Researcher: The target is a sugar metabolism cluster protein from Halobacteria: MADGDVVLNRNFEIDAQEGTRAELFAVEDSSYPGGYYYRFQYYAPEDGQQILRYDNAHDSDIGHHHRHVGDDVTGIEFDGLQDHVARFQQEVLQINARR

The starting binder is a nanobody, numbered sequentially along its chain: QVQLQESGGGLVQAGGSLRLSCAASGFTDSLYSLGWYRQAPGKEREFVAWIYASGSANYADSVKGRFTISRDNAKNTVYLQMNSLKPEDTAVYYCARLAIENERLIAYWGQGTQVTVSS

In silico complex, binder last:
Amino acid sequence: MADGDVVLNRNFEIDAQEGTRAELFAVEDSSYPGGYYYRFQYYAPEDGQQILRYDNAHDSDIGHHHRHVGDDVTGIEFDGLQDHVARFQQEVLQINARR
Amino acid sequence: QVQLQESGGGLVQAGGSLRLSCAASGFTDSLYSLGWYRQAPGKEREFVAWIYASGSANYADSVKGRFTISRDNAKNTVYLQMNSLKPEDTAVYYCARLAIENERLIAYWGQGTQVTVSS
């Protein structure tokens, strides 16, 4: 597959009453950790709040793959794109069930 | 039609063990990720364990070290081995699978299996 191929570009509803949505974006890029540049976001567009984010856009002290919950950022493992998407979706379900 | 069928629930004394099963049918793709949630009376449904296509698993803090999730892809079945059970593990346990349908994240749930842990 060629560098720069978009392999995920989805935006979908999570909760219609709260107006929350998720975005899954990934591009094949061998220069990025895990072989993809990616950004997964769970957010409330009305107030612009990001609820959960997985990305690998910047290196930091906590590693190459990042999980953002509010202002908290932690490192996470990357076990391939398919599992990473599934992990994100499962965590979105978990957070949404509590709201 | 998509179906998730739990089994293996029951009554057990504290300190005992149970093994739950979730058989999945009607999916057109392979079973890549499935998991367990539970709901005790008067509480919100809570995450218990999840298994991914790689075989990696994730657990709620309250069950780490006591519960083990596993899967048999040939049977499209996931298992939850529950050891060292405590009264606070009493709940209806639900098998769950996620899909995106019609631009919405949809969770498929089984009907649930009751687990009761007596002191």

Modeller: All structures and binding effects here are computed predictions, presumably reasonable guesses, and none is a measurement.

Researcher: What does Y32->W in the binder's CDR1 do?

Modeller: Predicted affinity is about unchanged, so the starting design stays as the reference, our best so far. Neither ring touches the target consistently. The binder's neighbouring L31 gains a contact with target Q82, without evident benefit.

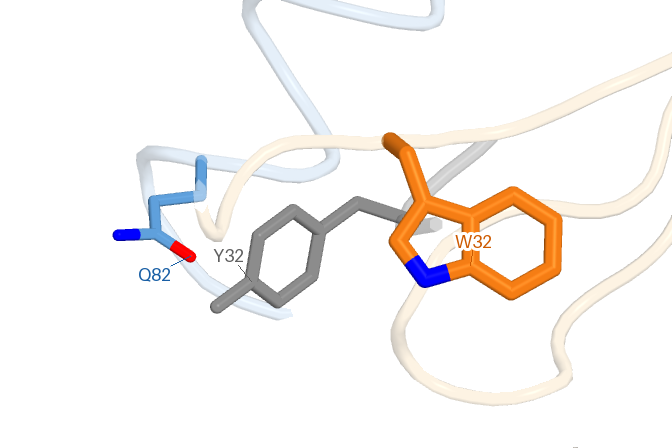
Y32->W near target Q82, with the old side chain gray, the new one orange and target residues blue. Throughout, dashed lines are the polar contacts of just the one model drawn; a bond that most other predictions lack is treated as absent in the text.

Researcher: And A53->V in CDR2?

Modeller: The predicted effect is neutral, and the reference stands. Valine keeps the backbone hydrogen bond to target D83 and also reaches target Q82, but that extra contact seems to count for little.

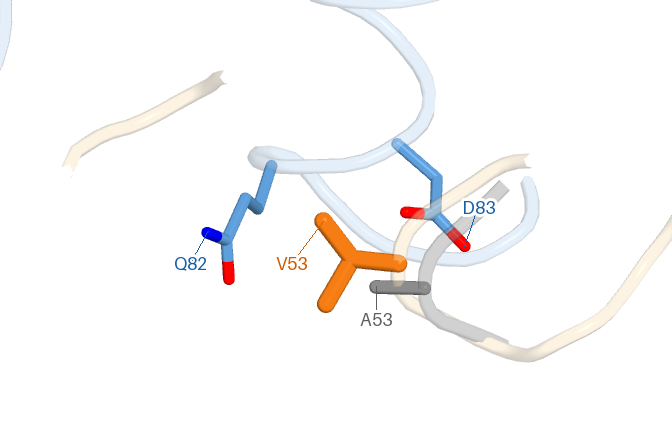
A53->V beside target Q82 and D83.

Researcher: What about L105->I in CDR3?

Modeller: Predicted affinity decreases. Leucine nestles among target F12, I14, Q89 and V92, while its backbone hydrogen-bonds to that of target E13. With isoleucine, the binder has no reliable placement. Branching closer to the backbone may spoil the fit.

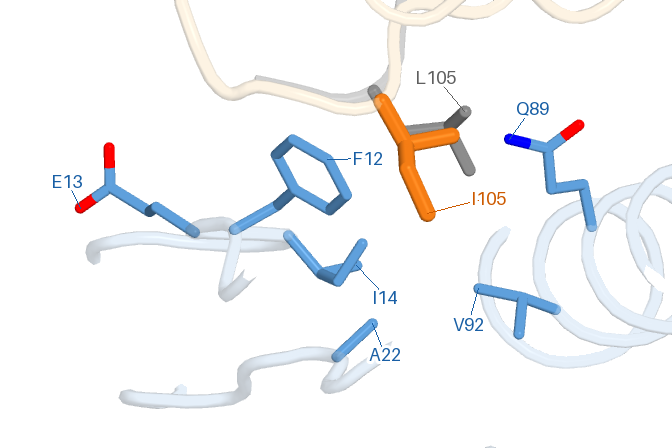
L105->I among target F12, E13, I14, A22, Q89 and V92.

Researcher: How does L98->H, also in CDR3, fare?

Modeller: The predicted effect is negative. Leucine lies against Q89, Q90 and L93 on a target helix. Histidine's contacts are uncertain, but a polar ring is plausibly a poorer partner for the target's nonpolar L93.

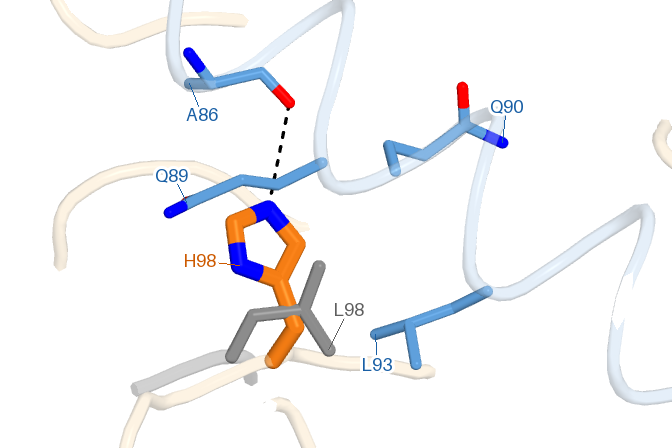
L98->H with target A86, Q89, Q90 and L93.

Researcher: What happens with Y52->M in CDR2?

Modeller: The modelled interface deteriorates. Tyrosine covers target D83, A86 and R87, whereas the methionine variant cannot be positioned with confidence. A broad, rigid ring probably suits this helical surface better than a flexible chain.

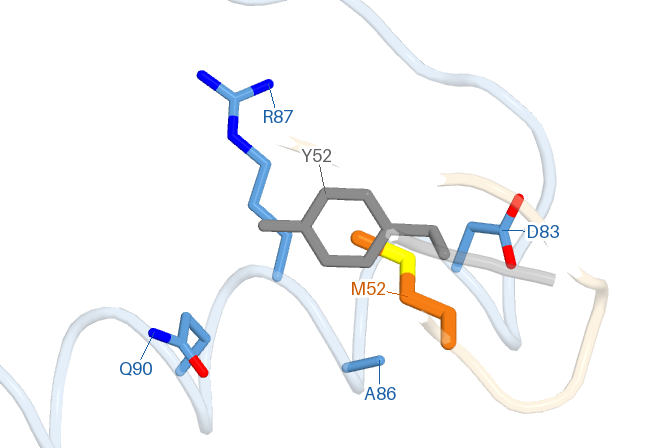
Y52->M beside target D83, A86, R87 and Q90.

Researcher: And the replacement A107->M in CDR3?

Modeller: It decreases predicted affinity. Alanine's methyl group already touches target L93, so there may be little room for a longer side chain. That is an inference, since the variant's arrangement on the target is unclear.

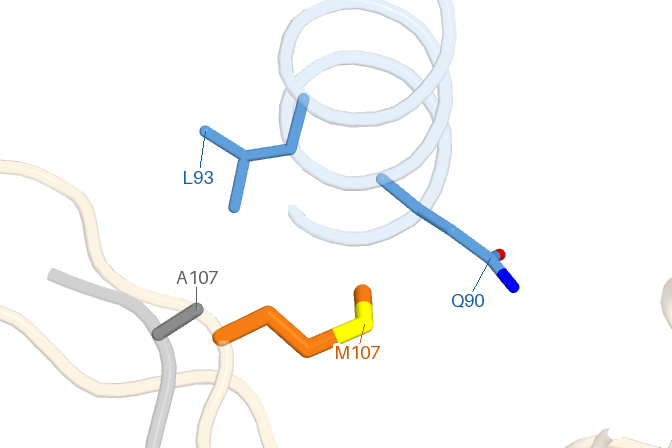
A107->M near target Q90 and L93.

Researcher: What does I100->V in CDR3 do?

Modeller: Predicted affinity increases, and this design becomes the reference. Both residues make hydrophobic contact with target F12. Valine does so with one carbon fewer, but the contacts alone do not explain the gain.

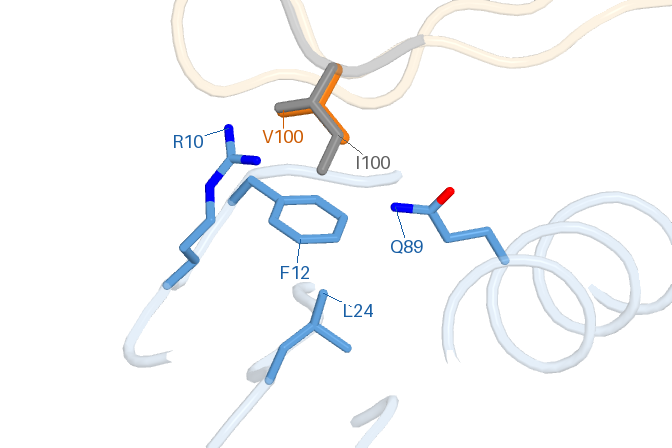
I100->V with target R10, F12, L24 and Q89.

Researcher: With V100 carried forward, what about L98->S?

Modeller: The predicted effect is strongly negative, and no dependable binding geometry emerges. Small, polar serine presumably cannot replace leucine's packing against target Q89, Q90 and L93. The binder keeps L98.

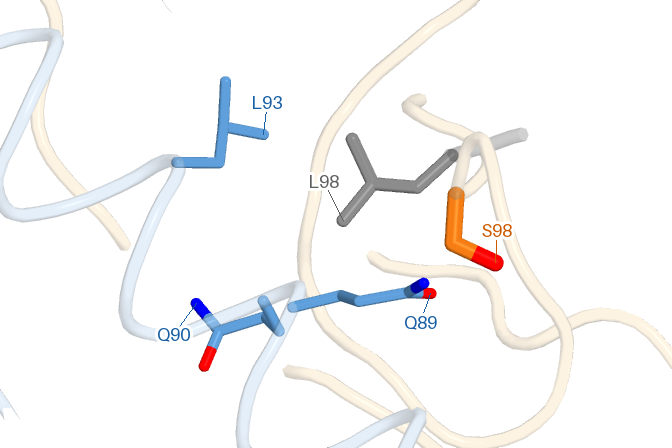
L98->S near target Q89, Q90 and L93, with the variant laid onto the reference pose.

Researcher: How about S54->H in CDR2?

Modeller: Predicted affinity decreases sharply. Serine hydrogen-bonds to target D83 through both its backbone and its hydroxyl. The variant's placement is unresolved, but a bulky ring seems unlikely to reproduce that close grip on a carboxylate.

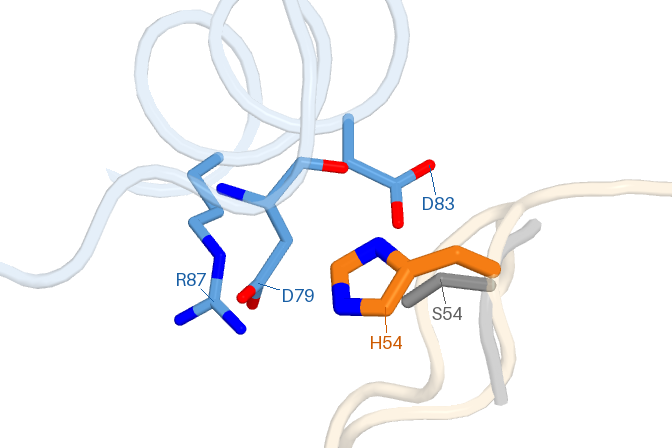
S54->H near target D79, D83 and R87, with the variant superimposed on the reference pose.

Researcher: What comes of A53->Y?

Modeller: The modelled interface improves, so Y53 joins V100 in the reference. The backbone bond to target D83 persists, and the ring rests against target Q82 and A86. Binder S56 also gains a hydrogen bond to target D83. Since valine here added Q82 without benefit, tyrosine's longer reach along the helix may be what matters.

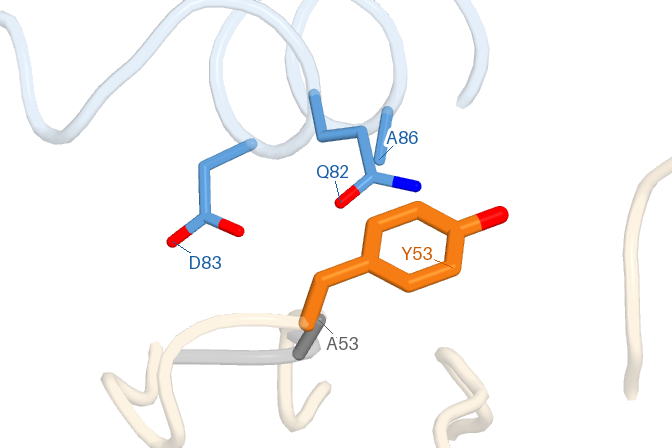
A53->Y beside target Q82, D83 and A86.

Researcher: How does L105->I behave in this reference?

Modeller: Its predicted effect is now strongly negative. Leucine here contacts target F12, I14 and Q89 and pairs with the backbone of target E13. Isoleucine again leaves the complex uncertain, suggesting that this site is sensitive to shape even when size and hydrophobicity are preserved.

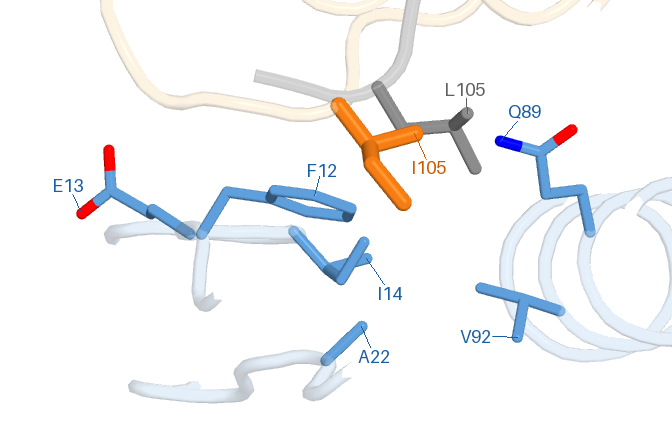
L105->I with target F12, E13, I14, A22, Q89 and V92.

Researcher: And next door in CDR3, R104->P?

Modeller: Predicted affinity decreases. Arginine lies against target E13 and forms a salt bridge with it, while proline touches target F12 instead. Binder Y52 and S56 lose their contacts with target D83, and binder V100 leaves target F12. New framework contacts, from Y37 to target Q94 and A97 and from E44 to target R98, apparently do not compensate.

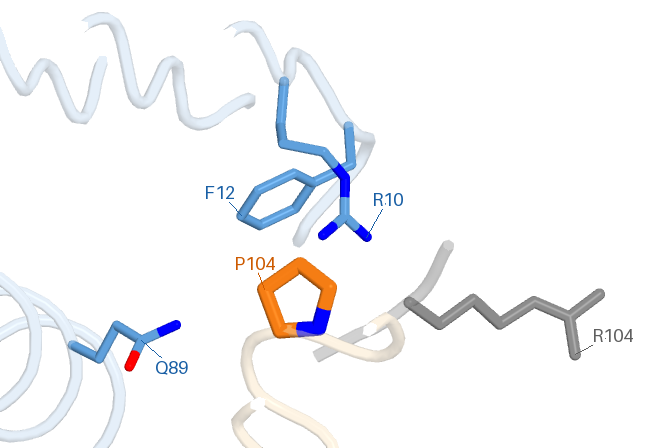
R104->P near target R10, F12 and Q89, with the old binder laid onto the new pose.

Researcher: What does the step L98->F give?

Modeller: The modelled interface deteriorates. Phenylalanine retains target Q90 and L93 but loses Q89. Target L93 gains binder L105 as a partner and loses binder A107, and the bond from binder S56 to target D83 disappears. Taken with histidine and serine, this suggests a preference for a medium-sized aliphatic side chain.

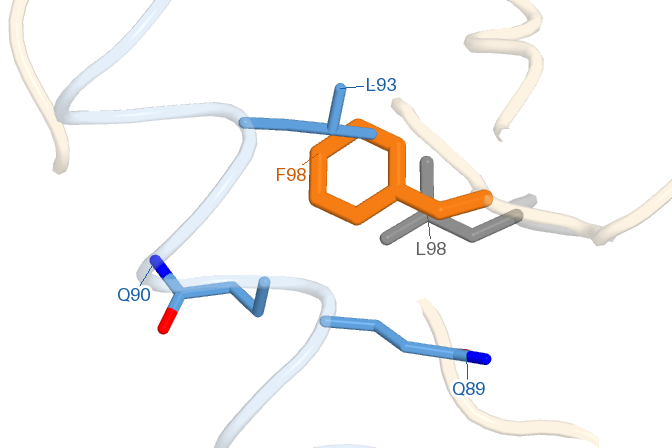
L98->F beside target Q89, Q90 and L93.

Researcher: What about S54->D?

Modeller: There is a large decrease in predicted affinity, with no trustworthy pose to inspect. Aspartate would replace the hydroxyl that bonds to target D83 with a like charge, probably repelling it. As with histidine, serine's compact hydrogen bonding appears hard to replace.

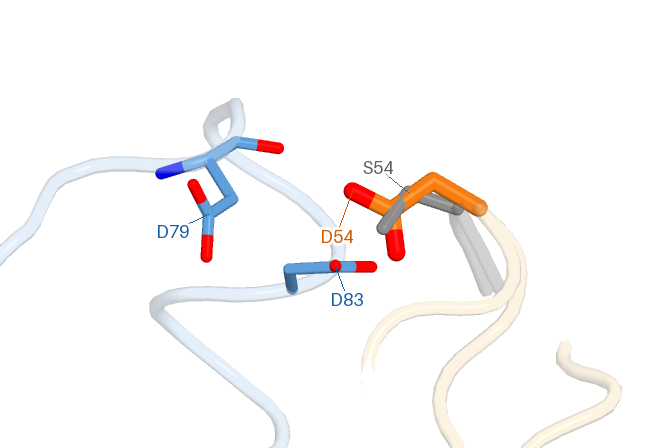
S54->D near target D79 and D83, with the variant overlaid on the reference pose.

Researcher: How does R104->Y fare?

Modeller: The modelled interface deteriorates greatly. Tyrosine still touches target E13 but cannot form the salt bridge. Binder V100 gains target R10, while binder S56 and A107 lose target D83 and L93, respectively. Both replacements at 104 remove a positive charge near an acidic residue, which may contribute to both losses.

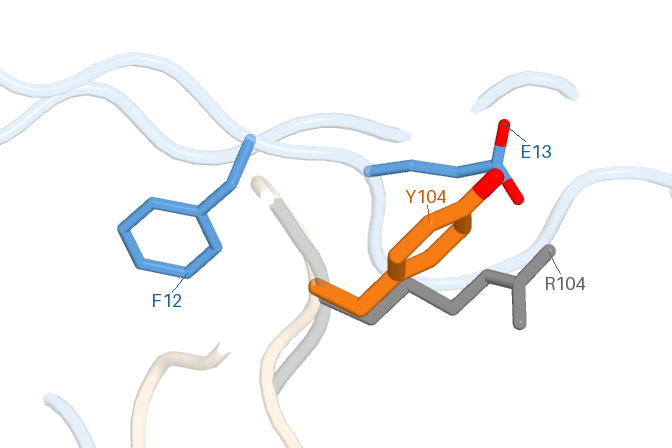
R104->Y with target F12 and E13.

Researcher: And N58->D in CDR2?

Modeller: The predicted effect is positive, and D58 enters the reference. Asparagine only grazes target R87, whereas aspartate forms a salt bridge with it. Adding a complementary charge with almost no change in size is the likely advantage. Binder Y37 also gains a hydrogen bond to the backbone of target Q94.

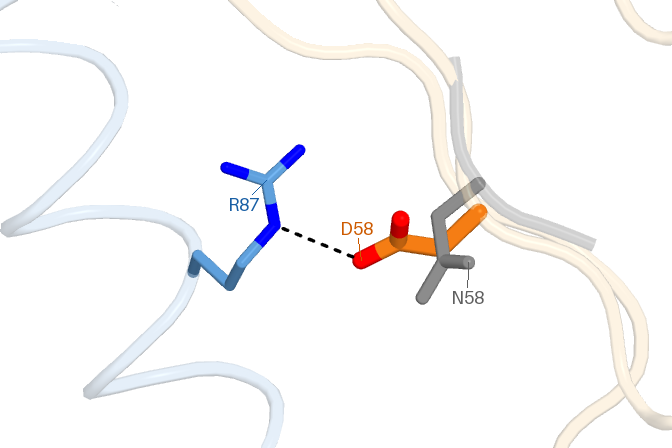
N58->D beside target R87.

Researcher: What happens with L105->G?

Modeller: Predicted affinity decreases steeply. Glycine preserves the backbone bond to target E13 but gives up the packing against target F12, I14 and Q89. Binder S56 loses its bonds to target D83 and R87, and binder L98 trades target Q90 for V92. Framework Y37 gains a bond to the backbone of target Q90, and framework W109 reaches target A97, but neither seems to make up for the missing leucine.

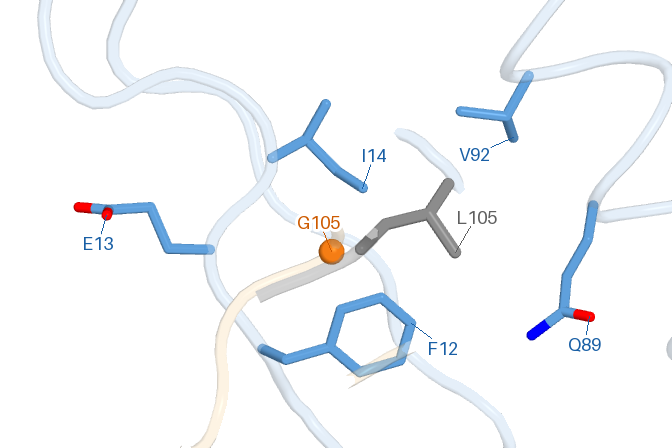
L105->G among target F12, E13, I14, Q89 and V92.

Researcher: Which design ranks best overall?

Modeller: The one combining A53->Y, N58->D and I100->V, with a confidently modelled interface and a large increase in predicted affinity over the start: QVQLQESGGGLVQAGGSLRLSCAASGFTDSLYSLGWYRQAPGKEREFVAWIYYSGSADYADSVKGRFTISRDNAKNTVYLQMNSLKPEDTAVYYCARLAVENERLIAYWGQGTQVTVSS

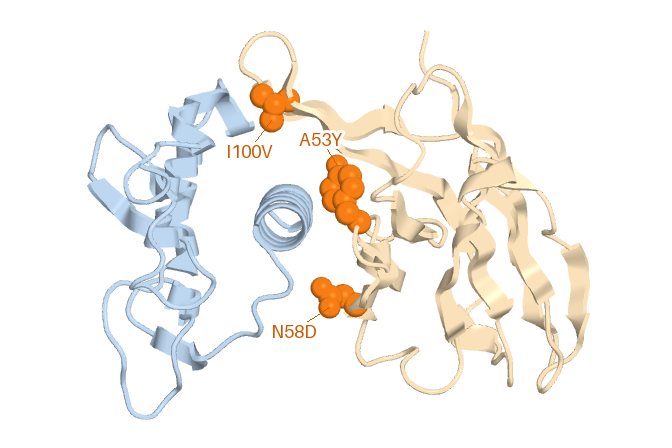
The whole final complex, with the target pale blue, the binder pale orange and the side chains from A53->Y, N58->D and I100->V as orange spheres.

Researcher: What does this target want from a binder?

Modeller: Along the target's helical surface from Q82 to R87, the predictions favor broad rings and well-matched polar groups in CDR2. That means tyrosines at binder positions 52 and 53, a small hydrogen-bonding serine at 54 for target D83, and aspartate at 58 for target R87. Binder S56 bonds to both of those charged residues.

In CDR3, they favor closely fitted aliphatic side chains: leucine at 98 and alanine at 107 against target L93, valine at 100 against target F12, and leucine at 105 between the target's strand and helix. Binder E103 and L105 pair with the backbone of target E13. Arginine is preferred at 104, although the final model shows it touching E13 without the salt bridge. The binder's Y37, F47, W50 and W109 together cover target Q90, L93 and Q94, but no step tests them.

The predictions most strongly disfavor histidine or aspartate at binder position 54, serine at 98, tyrosine at 104, and glycine or isoleucine at 105. They also argue against rings at 98, proline at 104 and methionine at 52 or 107.